Scientist: The target is acetone carboxylase from Actinomycetes, possibly just one domain of it, and the binder is a nanobody.

Target sequence: MNSPDSAAFPGSPAPSDAAPVCSAKGCRAAAVWVLAWNNPKLHTPERRKTWLACDEHREHLSSFLDVRGFLKDVVTLAEWESRPPSA

Starting nanobody: EVQLVESGGGVVQPGGSLRLSCAASGFTIRTYNLYWYRQAAGIERELIASINRNGYTYYVDSVKGRFTISRDNSENTMYLQMNSLRAEDTGLYYCAARNLKYLRNYRKYWGQGTLVTVSS

Backbone model:
Amino acid sequence: MNSPDSAAFPGSPAPSDAAPVCSAKGCRAAAVWVLAWNNPKLHTPERRKTWLACDEHREHLSSFLDVRGFLKDVVTLAEWESRPPSA
Amino acid sequence: EVQLVESGGGVVQPGGSLRLSCAASGFTIRTYNLYWYRQAAGIERELIASINRNGYTYYVDSVKGRFTISRDNSENTMYLQMNSLRAEDTGLYYCAARNLKYLRNYRKYWGQGTLVTVSS
Repeated sequence: MNSPDSAAFPGSPAPSDAAPVCSAKGCRAAAVWVLAWNNPKLHTPERRKTWLACDEHREHLSSFLDVRGFLKDVVTLAEWESRPPSA
Repeated sequence: EVQLVESGGGVVQPGGSLRLSCAASGFTIRTYNLYWYRQAAGIERELIASINRNGYTYYVDSVKGRFTISRDNSENTMYLQMNSLRAEDTGLYYCAARNLKYLRNYRKYWGQGTLVTVSS
């Protein structure tokens, strides 16, 4: 598994259409938050990687990204999925 | 009303030191993550140092070893000690604060900036 320095969301997909699960190691709780992030040393400024978080792990995962300057946005999963289509 | 006010900027020669302060009012900093950003003319504002509510610090490579971020929760103030200043450190320095528990308002609060000029 790559660190946030190389890649944030592991290439380890949950069952493809299954309910999203928290990205914290060993956590199987339903994700309710999306943490959008970017490592400026590795990514163009437009690139957005995502981690998923349950309520219990949201602050911890956010803080990890935030102190490194990687955290771009924290939104609910509902808000993320309801974003208007490009038009 | 939430307010962050930077102070301590000024003109200093290369190799000199400055200490910036960021005083908060309208909220207590105890549970907030705190940040210093720098903006040079014609360049986007960049994060240079951060300190989370537990005291964990982070620095970008260009300031590591020269700058020290700290917080004093009892004085509701954050600091940036800047040593060994270089001309490239010239810019407008902003403090910012965010509480990651309040996601309905997840924007950072920003100060107005304090100008640091490093020149001979």

Which site are we looking at?

Colleague: A helical stretch of the target from Arg58 to Arg68, with neighboring strands and loops. Every structure and binding verdict here comes from computation rather than experiment. Numbering runs sequentially along each chain, not by an antibody scheme.

Scientist: What does Asn33Tyr + Arg53Asn do, in the binder's CDR1 and CDR2 loops?

Colleague: It is predicted to diminish binding. Neither this variant nor the start is placed reliably on the target, so contacts cannot say why.

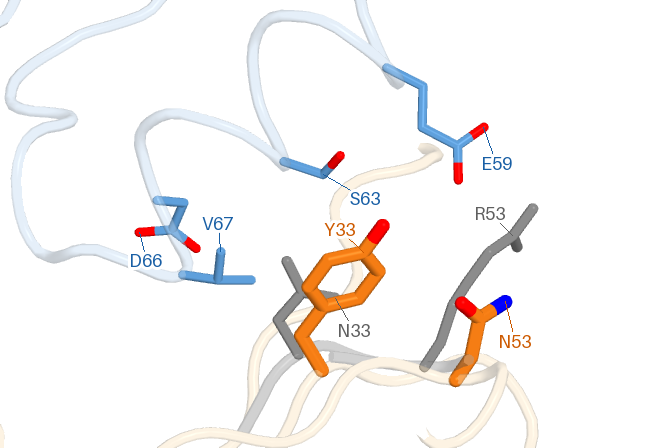
Asn33Tyr + Arg53Asn near target Glu59, Ser63, Asp66 and Val67, with old side chains gray, new ones orange and target residues blue. Dashes in these pictures mark polar contacts in a single prediction; only those that persist from model to model count as bonds in the text.

Scientist: And Leu100Ser, in CDR3?

Colleague: The calculation disfavors it. A hydrophobic side chain becomes small and polar, but the docking remains too uncertain to interpret.

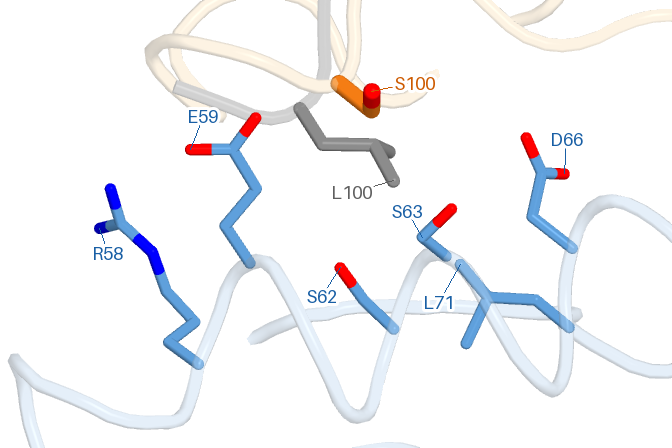
Leu100Ser near target Arg58, Ser62, Asp66 and Leu71.

Scientist: How about Arg98Gln + Tyr106Ala, also in CDR3?

Colleague: The modelled interface deteriorates. The loop gives up a positive charge and an aromatic ring, with no dependable structure to show whether either matters.

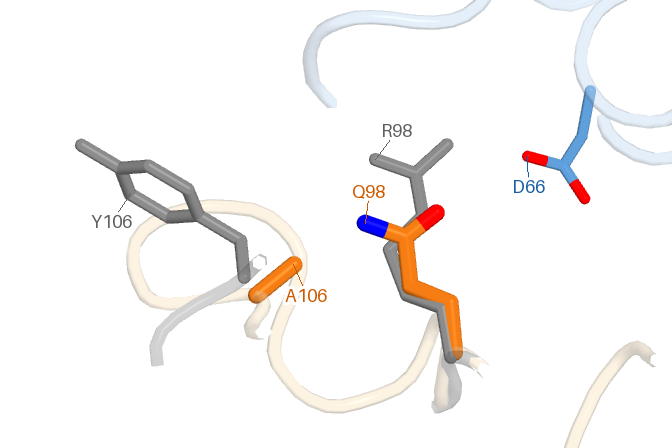
Arg98Gln + Tyr106Ala near target Asp66, with the old binder laid onto the new pose.

Scientist: What about Asn33Lys alone?

Colleague: It is predicted to diminish binding. A short amide becomes long and charged, again without trustworthy contacts.

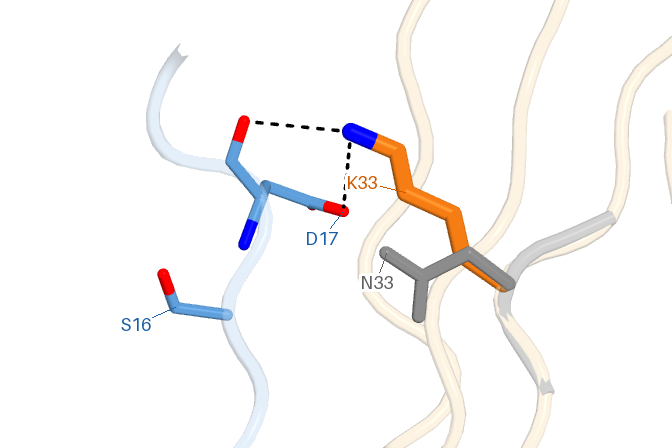
Asn33Lys near target Ser16 and Asp17, with the old binder laid onto the new pose.

Scientist: And Arg53Ser?

Colleague: The prediction is essentially unchanged, and the placement is still unresolved. The start remains the current lead.

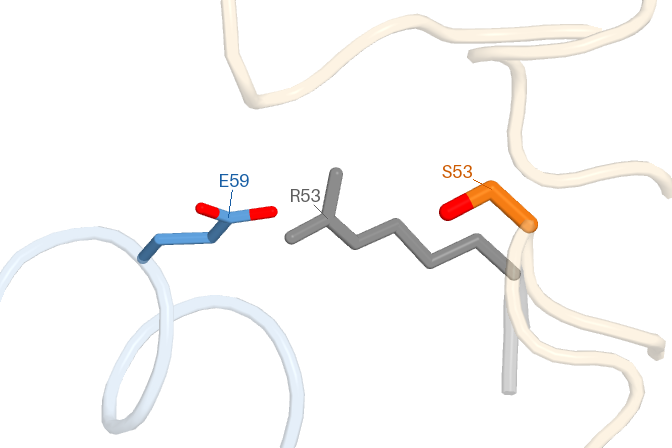
Arg53Ser near target Glu59.

Scientist: What happens with Asn52Asp + Lys101His, in CDR2 and CDR3?

Colleague: The modelled interface improves greatly, and this becomes the current lead. The binder now has a credible position: His101 hydrogen-bonds to target Glu59, rests against it, and makes a backbone hydrogen bond with target Arg58. Asp52 only grazes target Ser63 and Val67. Histidine has the more visible role, but this round cannot divide the credit.

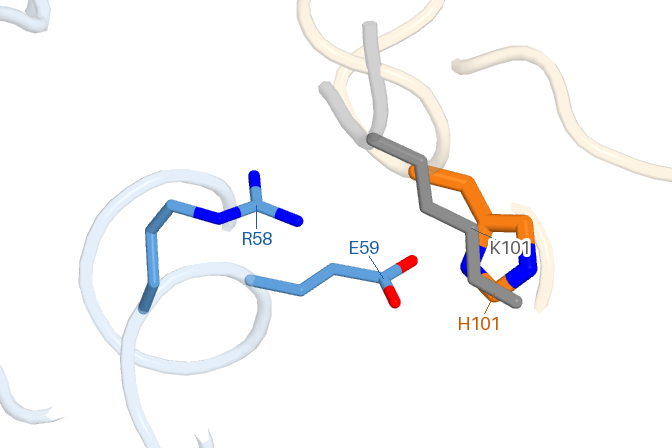
Lys101His near target Arg58 and Glu59.

Scientist: From there, Ser50Tyr + Leu103Asp?

Colleague: The calculation strongly disfavors it, and the placement becomes unreliable. In the current lead, CDR2's Ser50 hydrogen-bonds to the backbone of target Val67, while CDR3's Leu103 lies against target Trp33, Arg58 and Val74. Tyrosine may crowd the first spot, and aspartate may suit the largely hydrophobic second one poorly.

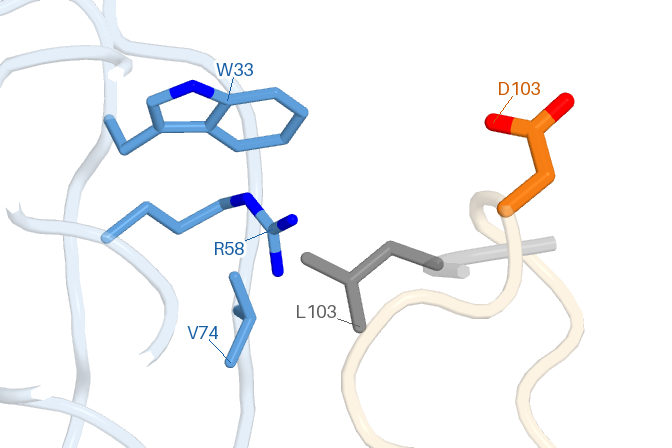
Leu103Asp near target Trp33, Arg58 and Val74, with the variant laid onto the earlier pose.

Scientist: How does Tyr35Lys + Ser50Ile fare?

Colleague: It is predicted to diminish binding sharply. CDR1's Tyr35 loses its hydrogen bond to target Asp66, and Ser50 its bond to target Val67. The binder docks differently, with Lys35 forming a salt bridge to target Asp17 and Ile50 touching that same residue, apparently a poor exchange.

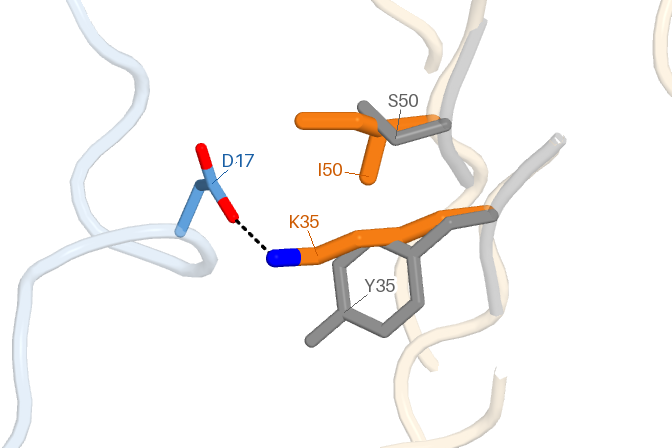
Tyr35Lys + Ser50Ile near target Asp17, with the old binder laid onto the new pose.

Scientist: And Asn33Ile + Tyr56Phe?

Colleague: The modelled interface deteriorates. Asn33 hydrogen-bonds to target Ser63 and Asp66, and CDR2's Tyr56 to target Arg68. The replacements still touch those partners but lack the polar groups, which suggests that contact alone does not make up for the bonds.

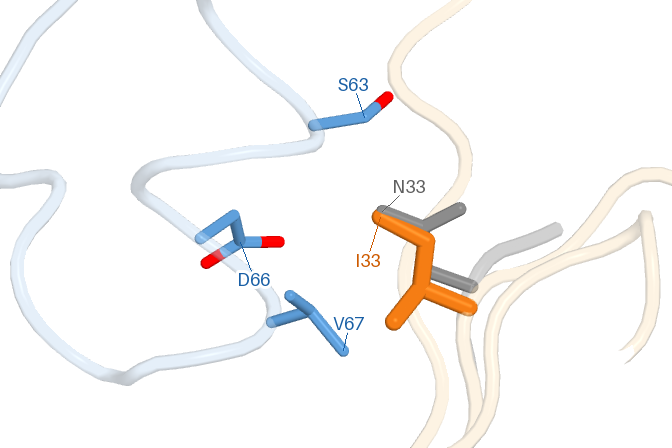
Asn33Ile near target Ser63, Asp66 and Val67.

Scientist: What of His101Tyr + Tyr106Leu?

Colleague: That pair is predicted to boost binding and is carried forward. Tyr101 keeps the backbone bond with target Arg58 and the packing against Glu59, though not the hydrogen bond to it. Leu106 gives up a bond to target Val74's backbone but nestles against both Asp73 and Val74. Binder Arg53 also gains contact with target Glu59. Better packing may outweigh the lost bonds, though neither substitution is isolated.

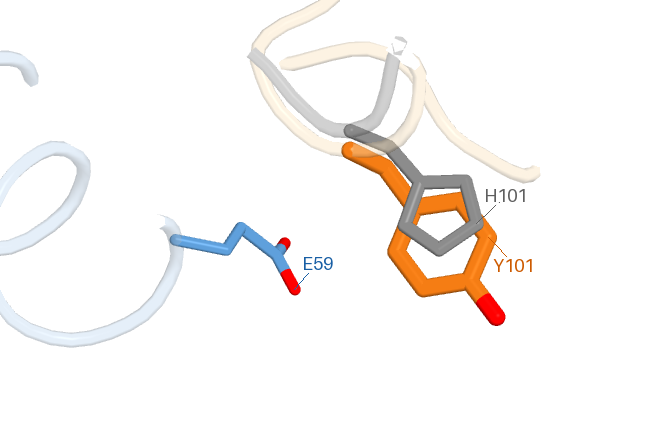
His101Tyr near target Glu59.

Scientist: How about Tyr56Asp + Leu100Ser?

Colleague: It is heavily disfavored by the calculation. Tyr56 lies along target Val67 and Arg68, whereas Asp56 finds no lasting partner. Leu100 has a backbone bond with target Arg58 and fits against Ser62, Asp66 and Leu71, whereas Ser100 merely brushes the helix. Binder Leu106 also loses target Val74. New contacts, including a salt bridge from binder Arg104 to target Glu79, seem unable to compensate.

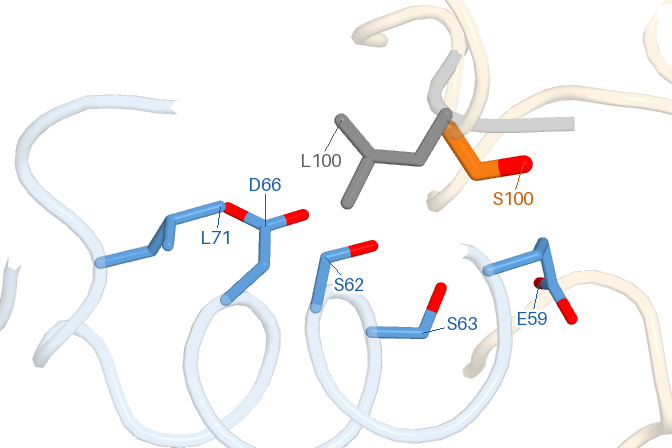
Leu100Ser near target Glu59, Ser62, Ser63, Asp66 and Leu71.

Scientist: What does Asp52Asn + Tyr58Glu do in CDR2?

Colleague: The modelled interface deteriorates badly, and the contacts do not explain it. Binder Glu58 keeps tyrosine's contacts with target Val67 and Arg68 and even adds a salt bridge to the latter. Binder position 52 hardly reaches the target either way.

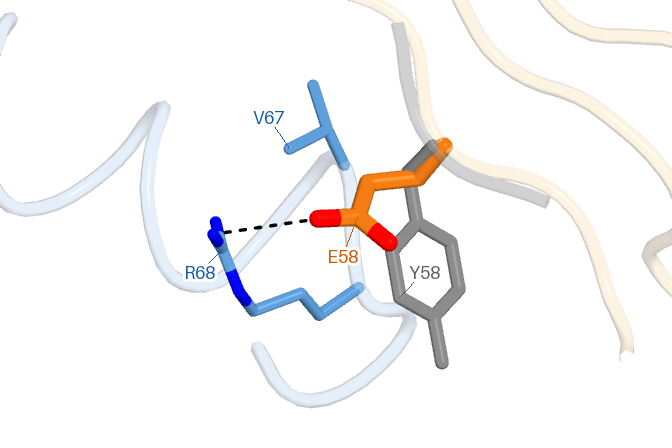
Tyr58Glu near target Val67 and Arg68.

Scientist: And Asn33Arg?

Colleague: It is predicted to diminish binding greatly, leaving no reliable placement. Arginine might seem a match for target Asp66, but it is probably too long for the space where asparagine bonds to both Ser63 and Asp66.

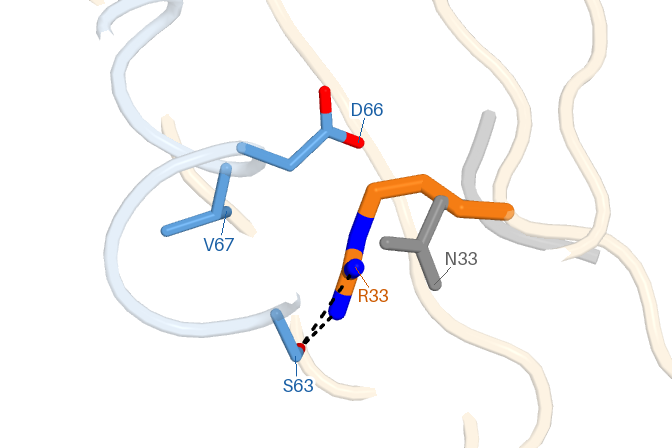
Asn33Arg near target Ser63, Asp66 and Val67.

Scientist: What about Tyr101Lys, restoring the starting residue?

Colleague: The calculation disfavors it. Lysine only skims target Arg58 and Glu59, and the backbone bond disappears. Binder Arg53 loses target Glu59, while Leu100 trades target Leu71 for Ser63. A ring seems to seat this loop better than a flexible positive chain, even beside a glutamate.

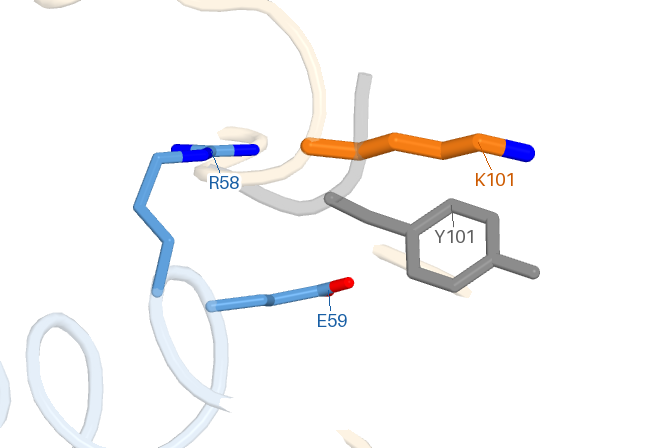
Tyr101Lys near target Arg58 and Glu59.

Scientist: How does Tyr58Asp do?

Colleague: The modelled interface holds about level, so the current lead stays. Aspartate touches target Val67 and Arg68 as tyrosine does. Tolerance of an acid here hints that Asp52Asn hurts in the round with Tyr58Glu, although glutamate and aspartate need not behave alike.

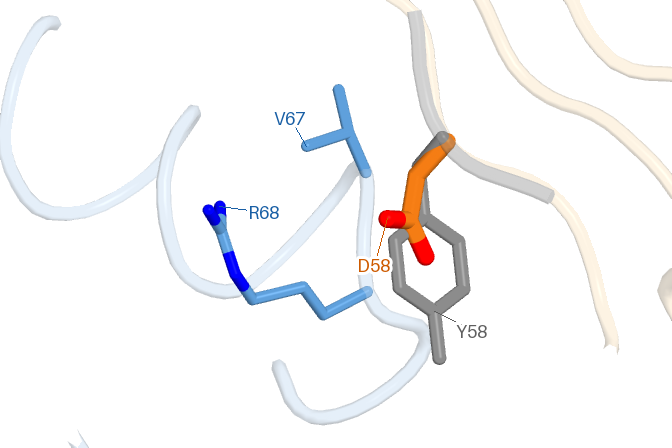
Tyr58Asp near target Val67 and Arg68.

Scientist: And Tyr58Trp?

Colleague: It is favored by the calculation and becomes the current lead. The partners remain target Val67 and Arg68. The larger ring may cover them more fully, but size cannot be the whole story, since aspartate roughly matches tyrosine.

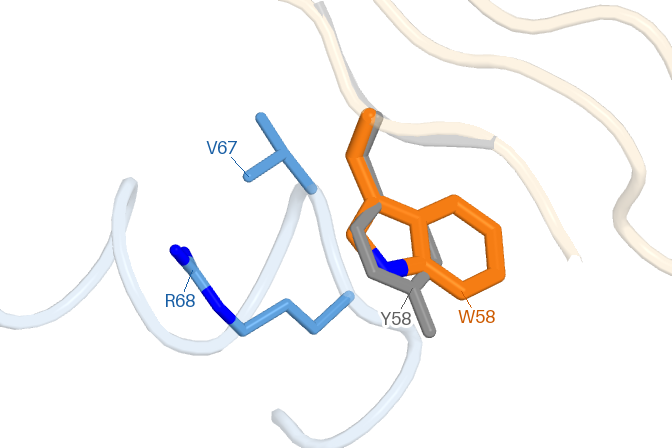
Tyr58Trp near target Val67 and Arg68.

Scientist: What happens with Ser50Val + Tyr101Asp?

Colleague: The modelled interface deteriorates severely, and the docking becomes uncertain. Valine lacks serine's hydroxyl for bonding to target Val67's backbone, and aspartate replaces a ring with a negative charge beside target Glu59. Either could be responsible.

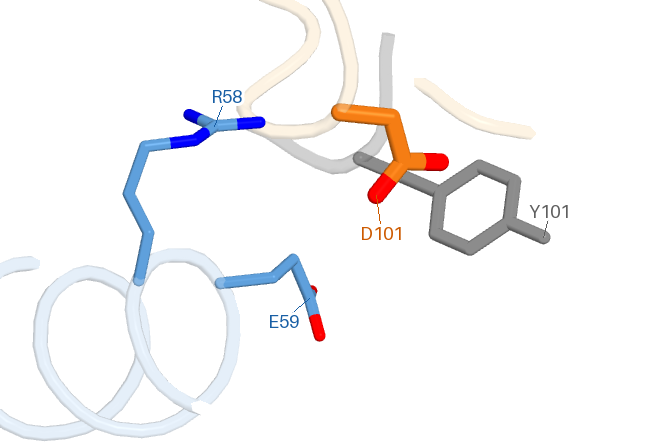
Tyr101Asp near target Arg58 and Glu59.

Scientist: Which design ranks highest overall?

Colleague: The one carrying Asn52Asp + Tyr58Trp + Lys101Tyr + Tyr106Leu. The calculation favors it far above the start and models its interface with confidence.

Its sequence: EVQLVESGGGVVQPGGSLRLSCAASGFTIRTYNLYWYRQAAGIERELIASIDRNGYTWYVDSVKGRFTISRDNSENTMYLQMNSLRAEDTGLYYCAARNLYYLRNLRKYWGQGTLVTVSS

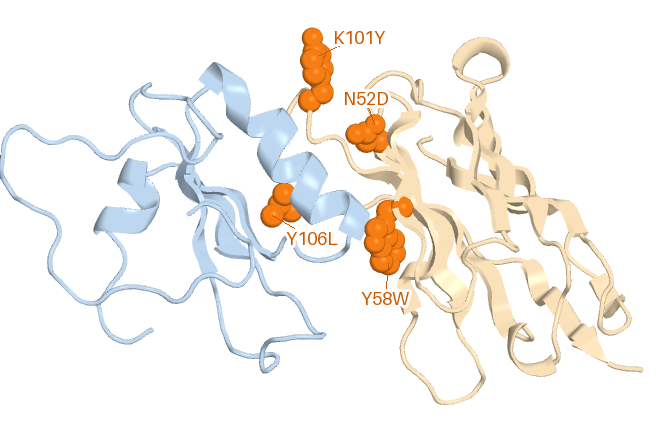
The whole final complex, with the target pale blue, the binder pale orange and side chains that differ from the start as orange spheres.

Scientist: So what does this target want from a binder?

Colleague: The predictions favor well-fitted polar groups along the helix. Binder Asn33 bonds to target Ser63 and Asp66, and that aspartate also takes a hydrogen bond from binder Tyr35 and a salt bridge from Arg98. The binder's small Ser50 reaches target Val67's backbone. Further salt bridges join binder Arg53 to target Glu59, and framework Asp61 to target Lys41.

Around these, they favor rings and leucines: binder Tyr56 and Trp58 over target Val67 and Arg68, Tyr101 against target Glu59, Leu100 against the helix and target Leu71, and Leu103 and Leu106 by target Val74. Binder Asp52 seems worth keeping, though its role is unexplained.

They disfavor long positive side chains at binder position 33 and lysine at 101. On the less direct evidence of paired substitutions, they also disfavor enlarging Ser50, removing the hydrogen-bonding groups at 33, 35 and 56, and making Leu100 or Leu103 polar. An added salt bridge does not by itself ensure better predicted binding.